The target is a TfoX N-terminal domain-containing protein from Actinomycetota.

Target sequence: MAYDLDLAERVRELVGGADERRMFGGLAFLVNGHMAVCVSGQGGLMVRVPAEETGALIGREHVEPMVMSGREVRGWIRVSTAGVSDTRRLRSWVDRGIAYARSLHPK

Starting nanobody, numbered sequentially rather than by an antibody scheme: QLQLVESGGGLVQAGGSLRLSCTASGSVYAAGWFRQGPGKEREFVAYILVKVGVTYYADSVKGRFTISRDNAKNTLYLQMNSLKSEDTAVYYCAAVSRPTAEPRVWGKGTRVTVSS

Here is the predicted structure of the unmutated complex.
Amino acid sequence: MAYDLDLAERVRELVGGADERRMFGGLAFLVNGHMAVCVSGQGGLMVRVPAEETGALIGREHVEPMVMSGREVRGWIRVSTAGVSDTRRLRSWVDRGIAYARSLHPK
Amino acid sequence: QLQLVESGGGLVQAGGSLRLSCTASGSVYAAGWFRQGPGKEREFVAYILVKVGVTYYADSVKGRFTISRDNAKNTLYLQMNSLKSEDTAVYYCAAVSRPTAEPRVWGKGTRVTVSS
Repeated sequence: MAYDLDLAERVRELVGGADERRMFGGLAFLVNGHMAVCVSGQGGLMVRVPAEETGALIGREHVEPMVMSGREVRGWIRVSTAGVSDTRRLRSWVDRGIAYARSLHPK
Repeated sequence: QLQLVESGGGLVQAGGSLRLSCTASGSVYAAGWFRQGPGKEREFVAYILVKVGVTYYADSVKGRFTISRDNAKNTLYLQMNSLKSEDTAVYYCAAVSRPTAEPRVWGKGTRVTVSS
């Protein structure tokens, strides 16, 4: 197992019926055919966002830009385990990822 | 364990420039500058992914401020040009050593005062 199973169950309950795939070294939840959030194998939650919002979001506590294989993954941020520690905070981040995925063209 | 020491703050006239420095005691994954003006909440200013060199800026400072790093000195810089009175604040360096699960480490801050 490469990702936090308890966090995955919490996310699954919030997304409600989304497709799931192993991606980014974790478990991705797909909405409208797009990855919305991913439960990270490195801990915490990866959230898909408009690339232009990254600057405003990394100003928040618990948020960092996402890097994989030595490169920035544009349109994604990482939220630490502490940043999703309670259901209200987790719901807020999950809802943000879902809203962005729904704004994209269907796949 | 990661420690950050800021320097370079001071009094400057509007339209002027200052360069802030932040020296880190160890490895840095991502780092940047935040500021807190009188009676205001702390706000994001600029950030850099140290290894890859990608930078981020708040809209209020784009085109005026530049974040950079000197790898040999393990030091971050914030070049602040065309300063405005609204830029008056305590500027804090903040960094993380790894991308996950860890709160940012903060410096004690350096004061910048921009006079008219």

All structures and binding outcomes here are computed, not measured.

The first step is P99Y/R104H. The binder's P99 only grazes target E64 and R78, while R104 forms a salt bridge with E64 and hydrogen bonds to the target backbone at I58, R60 and V63. The variant scores far below the start, with no reliable bound structure. Histidine is shorter than arginine and mostly neutral, so it probably cannot maintain that network, though P99Y may also contribute.

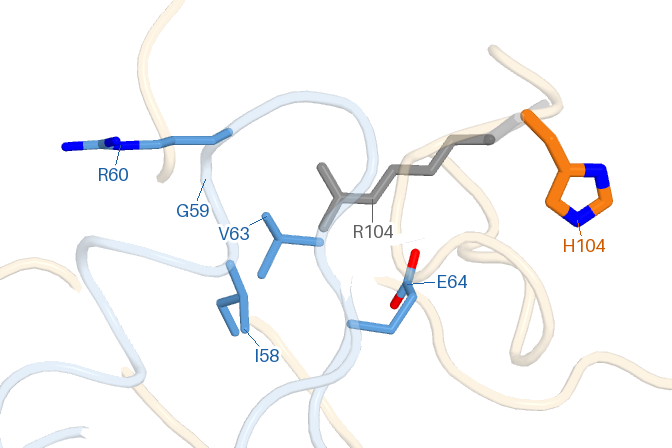
R104H laid onto the earlier pose, with the old side chain gray, the new one orange, and target residues including I58, R60, V63 and E64 blue. Here and below, any dashes link polar atoms that lie close in one sampled model; some don't hold up in repeat predictions, and the text doesn't count them.

Y29L/V54S alters two binder residues: Y29 rests on target V67 and hydrogen bonds to the backbone of P65, and V54 lies against target E72. This pair is predicted to boost binding and becomes the running best. L29 makes no lasting contact, but S54 hydrogen bonds to E72. A hydroxyl plausibly suits that carboxylate better than valine's methyl groups do, although neither substitution is tested alone.

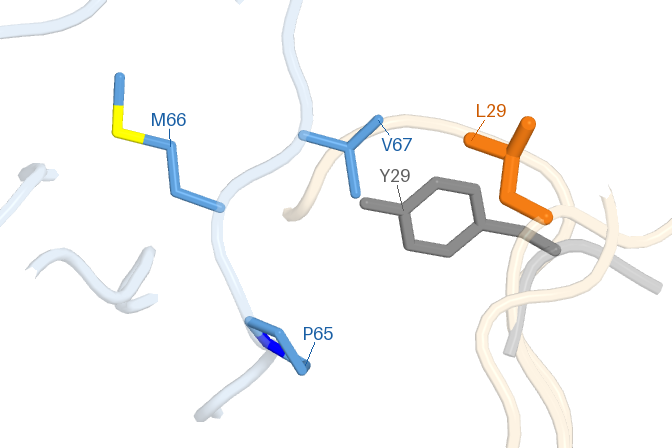
Y29L beside target P65, M66 and V67.

Next comes L29H/A31G, at two binder positions with no stable hold on the target. It scores about level with the running best and is not kept. H29 reaches target V67, while binder T100 trades target R78 for Q42, so small gains and losses may cancel.

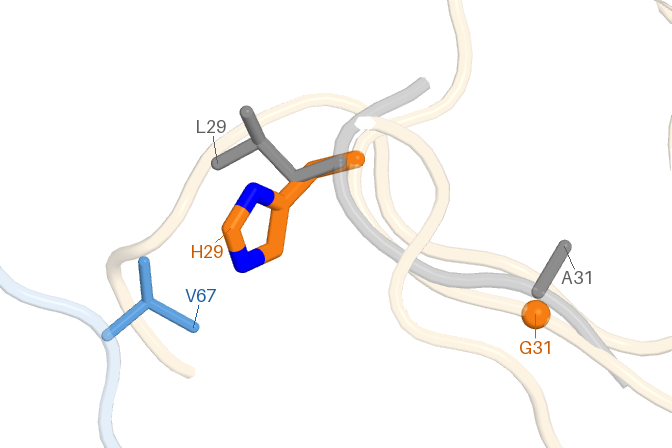
L29H/A31G with target V67.

S54Y/R104I replaces the serine bonded to target E72 and the arginine paired with target E64. Predicted binding falls sharply, and no dependable pose emerges. Isoleucine's side chain offers neither charge nor hydrogen bonds, and tyrosine may be too large for the serine's spot.

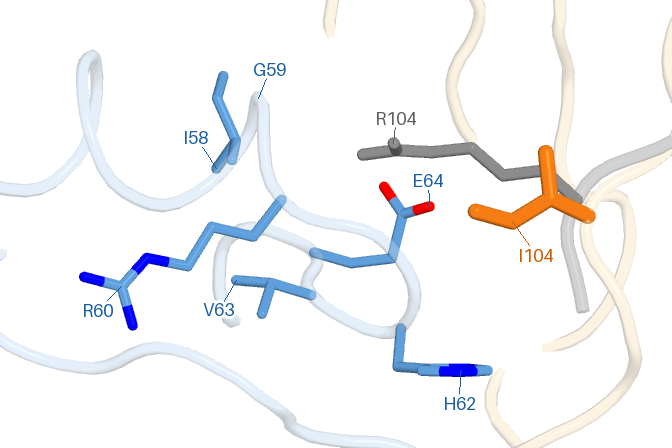
R104I laid onto the earlier pose near target I58, V63 and E64.

In P99Q/R104V, the binder exchanges a proline that now leans on target Q42, along with the arginine that grips target E64 and the nearby backbone. The result scores far below the running best. There is no trustworthy structure to inspect, but a short, nonpolar valine could not reproduce the arginine's polar bonds.

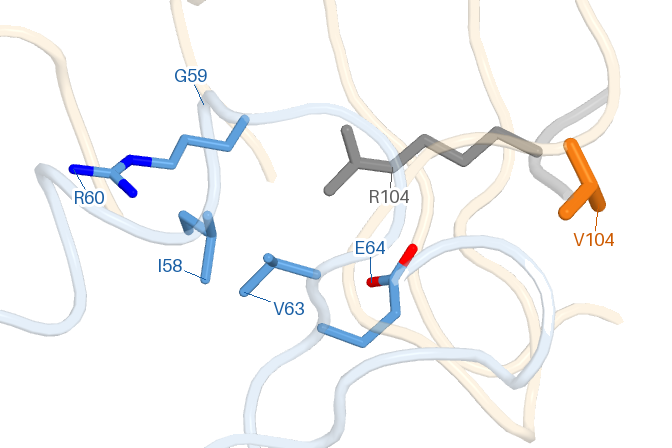
R104V overlaid on the earlier pose beside target I58, V63 and E64.

V52L/A101N changes a valine lying on target V67 and R71 and an alanine with no regular partner. It is predicted to diminish binding. L52 extends to target E72 and N101 hydrogen bonds to target T81, while binder Y56 loses touch with target G55. The contacts, mostly gains, do not explain the decline.

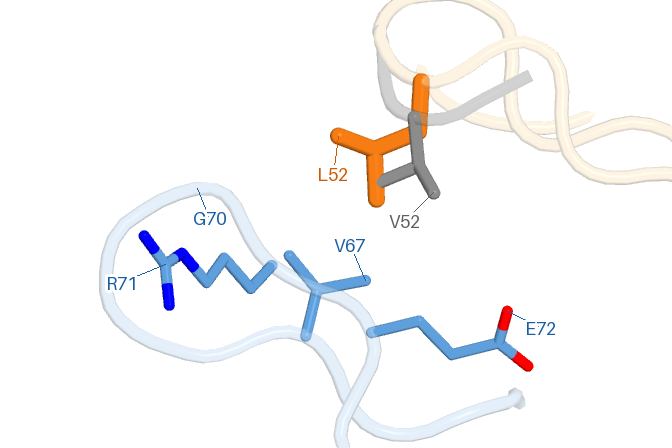
V52L among target V67, G70, R71 and E72.

T100S/R104K makes two conservative substitutions, at the threonine against target R78 and the arginine at target E64. The variant scores below the running best. K104 keeps the salt bridge and bonds to the target backbone, whereas S100 only skims Q42 and R78. Retaining a long, positive side chain may be why this pose survives, and either substitution could account for the cost.

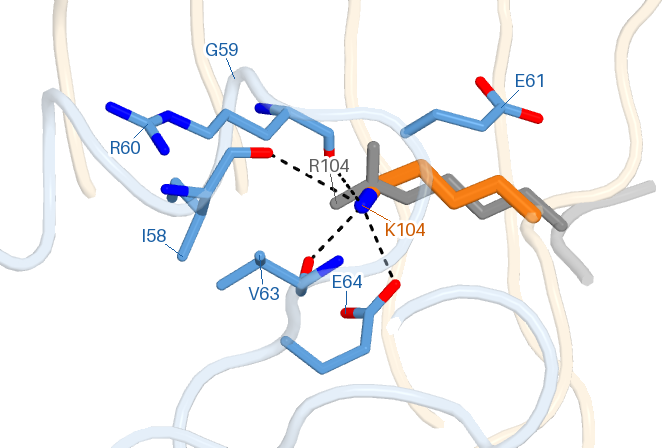
R104K with target I58, R60, V63 and E64.

Y47W/R104P involves two partners of target E64: Y47, which hydrogen bonds to it and also touches target I58, and the salt-bridging R104. A large loss of binding is predicted, and the binder cannot be placed with confidence. Tryptophan lacks the tyrosine hydroxyl and proline has no hydrogen bond donor, so E64 probably loses both polar links.

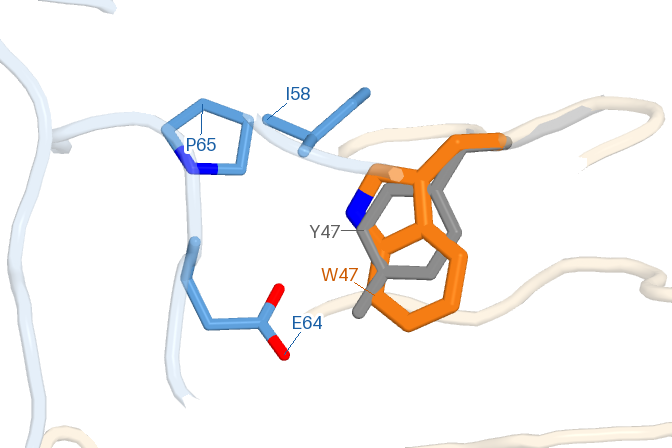
Y47W laid onto the earlier pose with target I58, E64 and P65.

The next step, A30S/T100L, takes an alanine that brushes target E64 and the threonine resting on target R78. It scores below the running best. S30 adds a hydrogen bond to E64, and L100 sits against target Q42 instead of R78. The new bond may not repay the cost of stripping water from a hydroxyl, or leucine may suit this polar patch poorly.

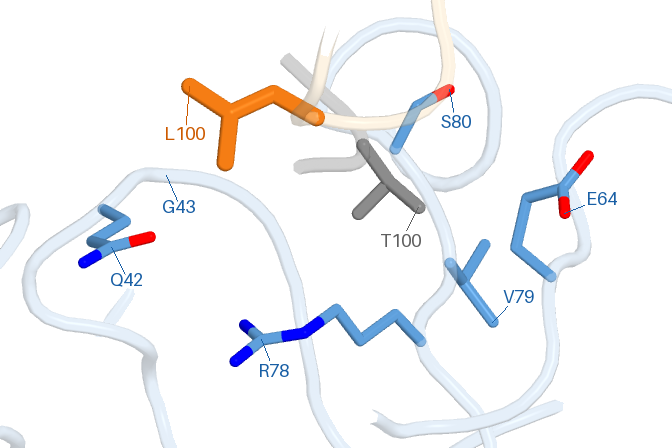
T100L near target Q42, R78 and S80.

S54Q/V96R swaps out the serine bonded to target E72 and a valine that sits against target E64. Together they are predicted to diminish binding. R96 gains a salt bridge to E64, but Q54 loses the hydrogen bond, and binder L49 also comes away from E72. Since R104 already pairs with E64, a second positive charge may add little.

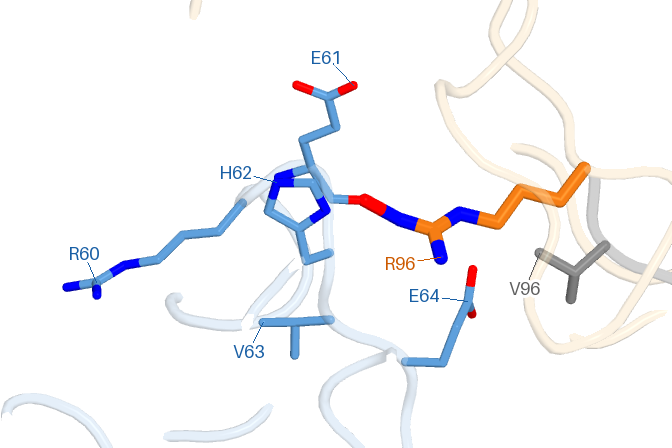
V96R beside target H62, V63 and E64.

V96K/T100N changes the same valine at target E64, this time with the threonine at target R78. It too scores below the running best. K96 forms a salt bridge with E64, N100 makes only glancing contacts, and binder E102 ends up near the like-charged target E61. As with arginine, a long side chain at 96 may unsettle its neighbors.

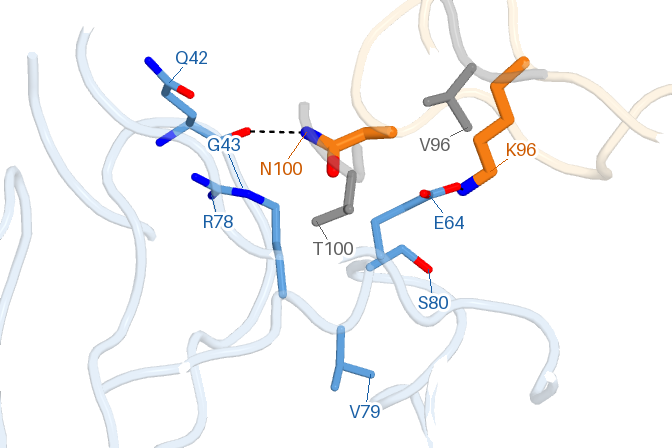
V96K/T100N with target Q42, E64, R78 and S80.

L49H/S54R acts around target E72, where L49 nestles against both that residue and target P65, and S54 supplies a hydrogen bond. The pair scores far below the running best and yields no credible pose. Arginine might seem a natural partner for glutamate, but its bulk may not fit here, and histidine may cover the proline less well than leucine.

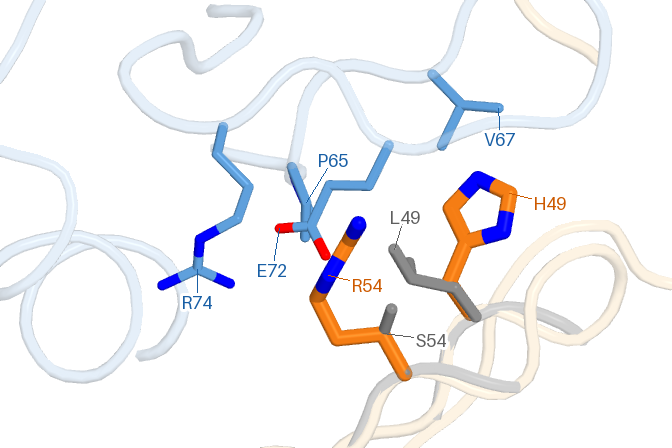
L49H/S54R placed on the earlier pose near target P65, V67, E72 and R74.

T100N/A101S alters the threonine on target R78 and the unengaged alanine beside it. Predicted binding is essentially unchanged, so the running best stays. N100 touches target G43 and S80 and hydrogen bonds to T81, while S101 just grazes S80. These contacts may compensate for leaving R78.

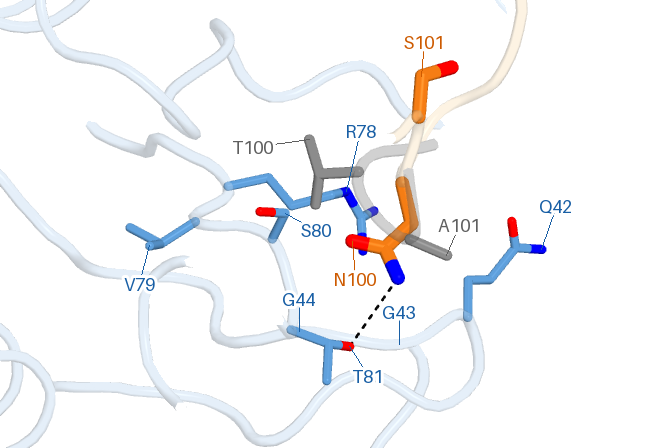
T100N/A101S with target G43, R78, S80 and T81.

L29H/P103S replaces two binder residues that lack any persistent target contact. It is predicted to boost binding greatly, and both substitutions carry forward into the new running best. H29 settles on target V67. S103 hardly touches target H62, but the backbone of binder E102 gains hydrogen bonds to target H62 and S80. Removing proline may let the loop lie closer to the target. L29H brought no net gain alongside A31G, which fits that idea without isolating P103S.

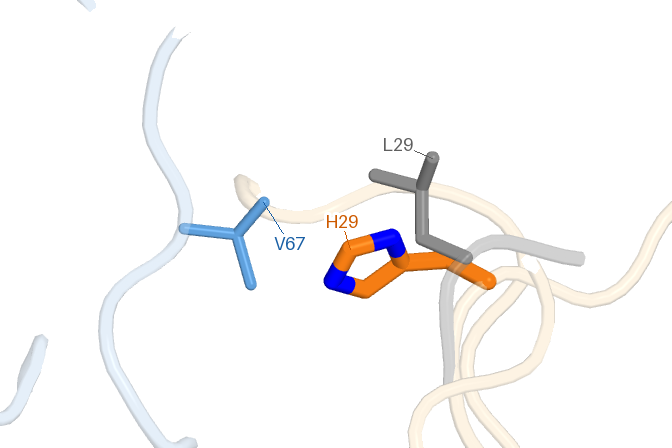
L29H next to target V67.

S54W/S103R enlarges two serines, one bonded to target E72 and the other at the edge of target H62. The variant scores far below the new running best. W54 presses on E72 without the hydrogen bond, and R103 finds only faint contacts. Binder H29, L49 and V52 lose their respective contacts with target V67, E72 and R71, suggesting that tryptophan wedges this side of the interface apart.

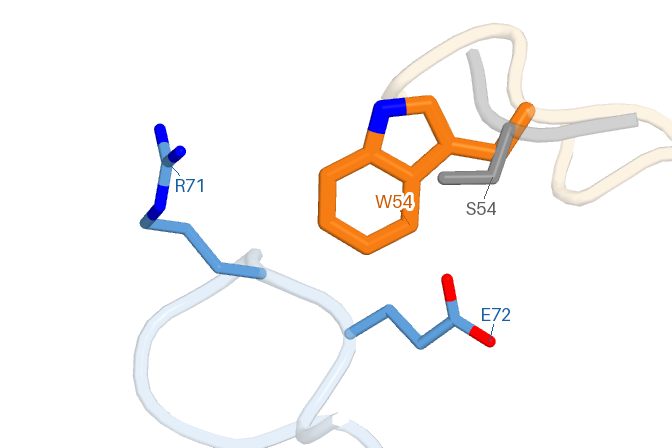
S54W beside target R71 and E72.

L49F/E102D changes the leucine on target P65 and E72, plus a glutamate whose side chain hydrogen bonds to target T81 and the backbone of T81 and A82. Binding is predicted to diminish steeply. D102 keeps the bonds made by its own backbone but loses those of the side chain, probably because it is one carbon shorter. F49 shifts from target E72 to V67, and binder H29, F44 and Y47 all shed contacts, so the ring may share the blame.

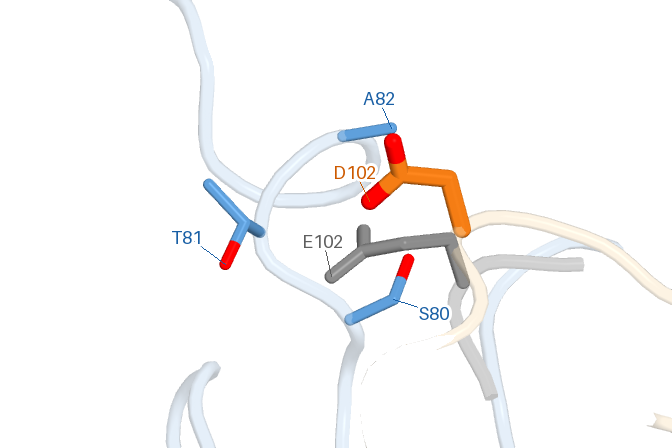
E102D with target S80, T81 and A82.

P99K/R104D replaces a proline that lightly touches target R78 and the arginine holding target E64 and the backbone of I58, R60 and V63. It scores far below the running best, with no reliable pose. Repulsion is a likely cause, since aspartate would face the negative E64 and lysine could approach the positive R78.

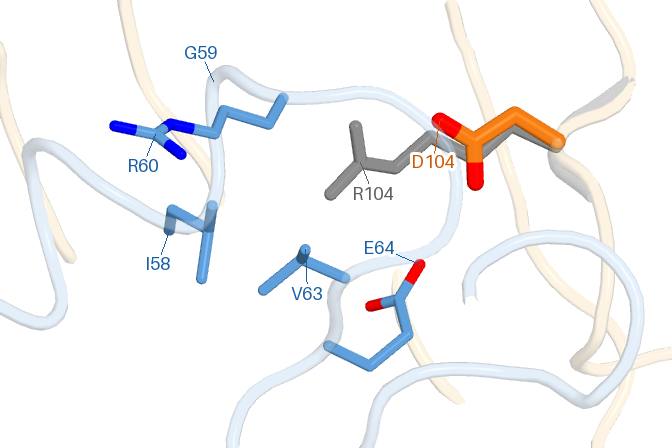
R104D laid onto the earlier pose near target I58, R60, V63 and E64.

V52I/Y56R changes the valine on target V67 and R71, and a tyrosine that spans target T54, I58 and P65 while hydrogen bonding to E72. The prediction is greatly diminished binding. I52 keeps its contacts and adds target G70. R56 makes a salt bridge with E72 and a hydrogen bond to T54, but leaves P65 and comes close to the positive target R74. Lost ring packing and charge repulsion may outweigh the new bonds.

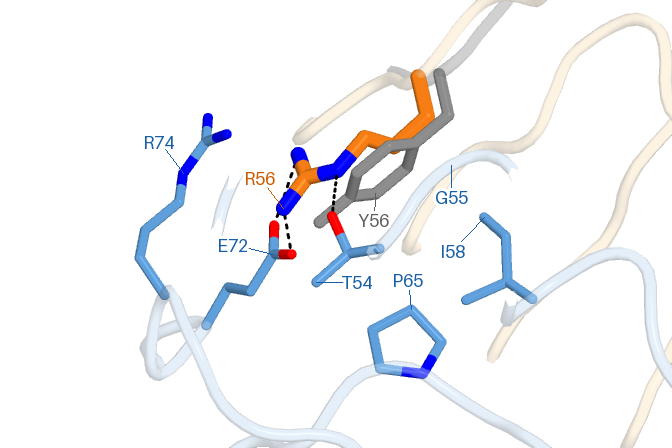
Y56R among target T54, I58, P65, E72 and R74.

The best design in the series is Y29H/V54S/P103S relative to the start. It scores far above the starting nanobody, and its interface is predicted with confidence.

Final sequence: QLQLVESGGGLVQAGGSLRLSCTASGSVHAAGWFRQGPGKEREFVAYILVKVGSTYYADSVKGRFTISRDNAKNTLYLQMNSLKSEDTAVYYCAAVSRPTAESRVWGKGTRVTVSS

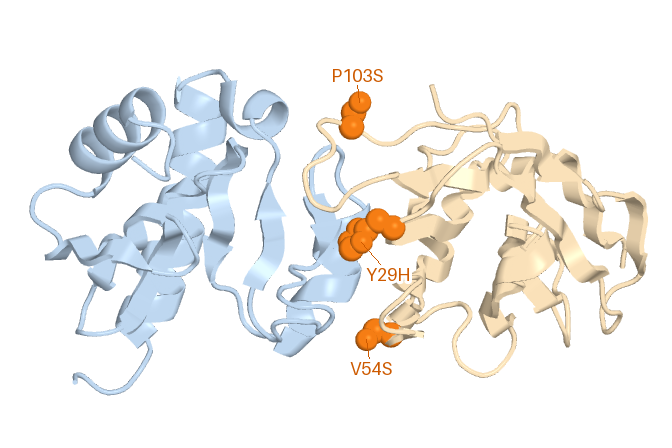
The final complex, with the target pale blue, the binder pale orange and the side chains that differ from the start as orange spheres.

The predictions favor a binder that meets target E64 with an arginine at 104, which also hydrogen bonds to the target backbone at I58, R60 and V63. Binder Y47 and V96 complete that site. Every variant lacking R104 scores lower, and only the one with lysine retains a credible pose, though each carries a second substitution.

At target E72, the favored partners are a small hydrogen bond donor, serine, at binder position 54 and a tyrosine at 56. That tyrosine joins binder F34, F44, Y47, L49, V52 and H29 in covering the largely nonpolar surface of target I58, G59, P65 and V67. Near target T81 and A82, the predictions favor the full reach of glutamate at 102, possibly helped by having serine rather than proline at 103.

The lower-scoring pairs suggest what to avoid: a neutral or acidic residue at 104, bulk at 54, a ring in place of leucine at 49, a shorter acid at 102, and positive charge at 56 or 96. On this target, keeping the existing packing and backbone hydrogen bonds appears to matter more for predicted binding than adding another salt bridge.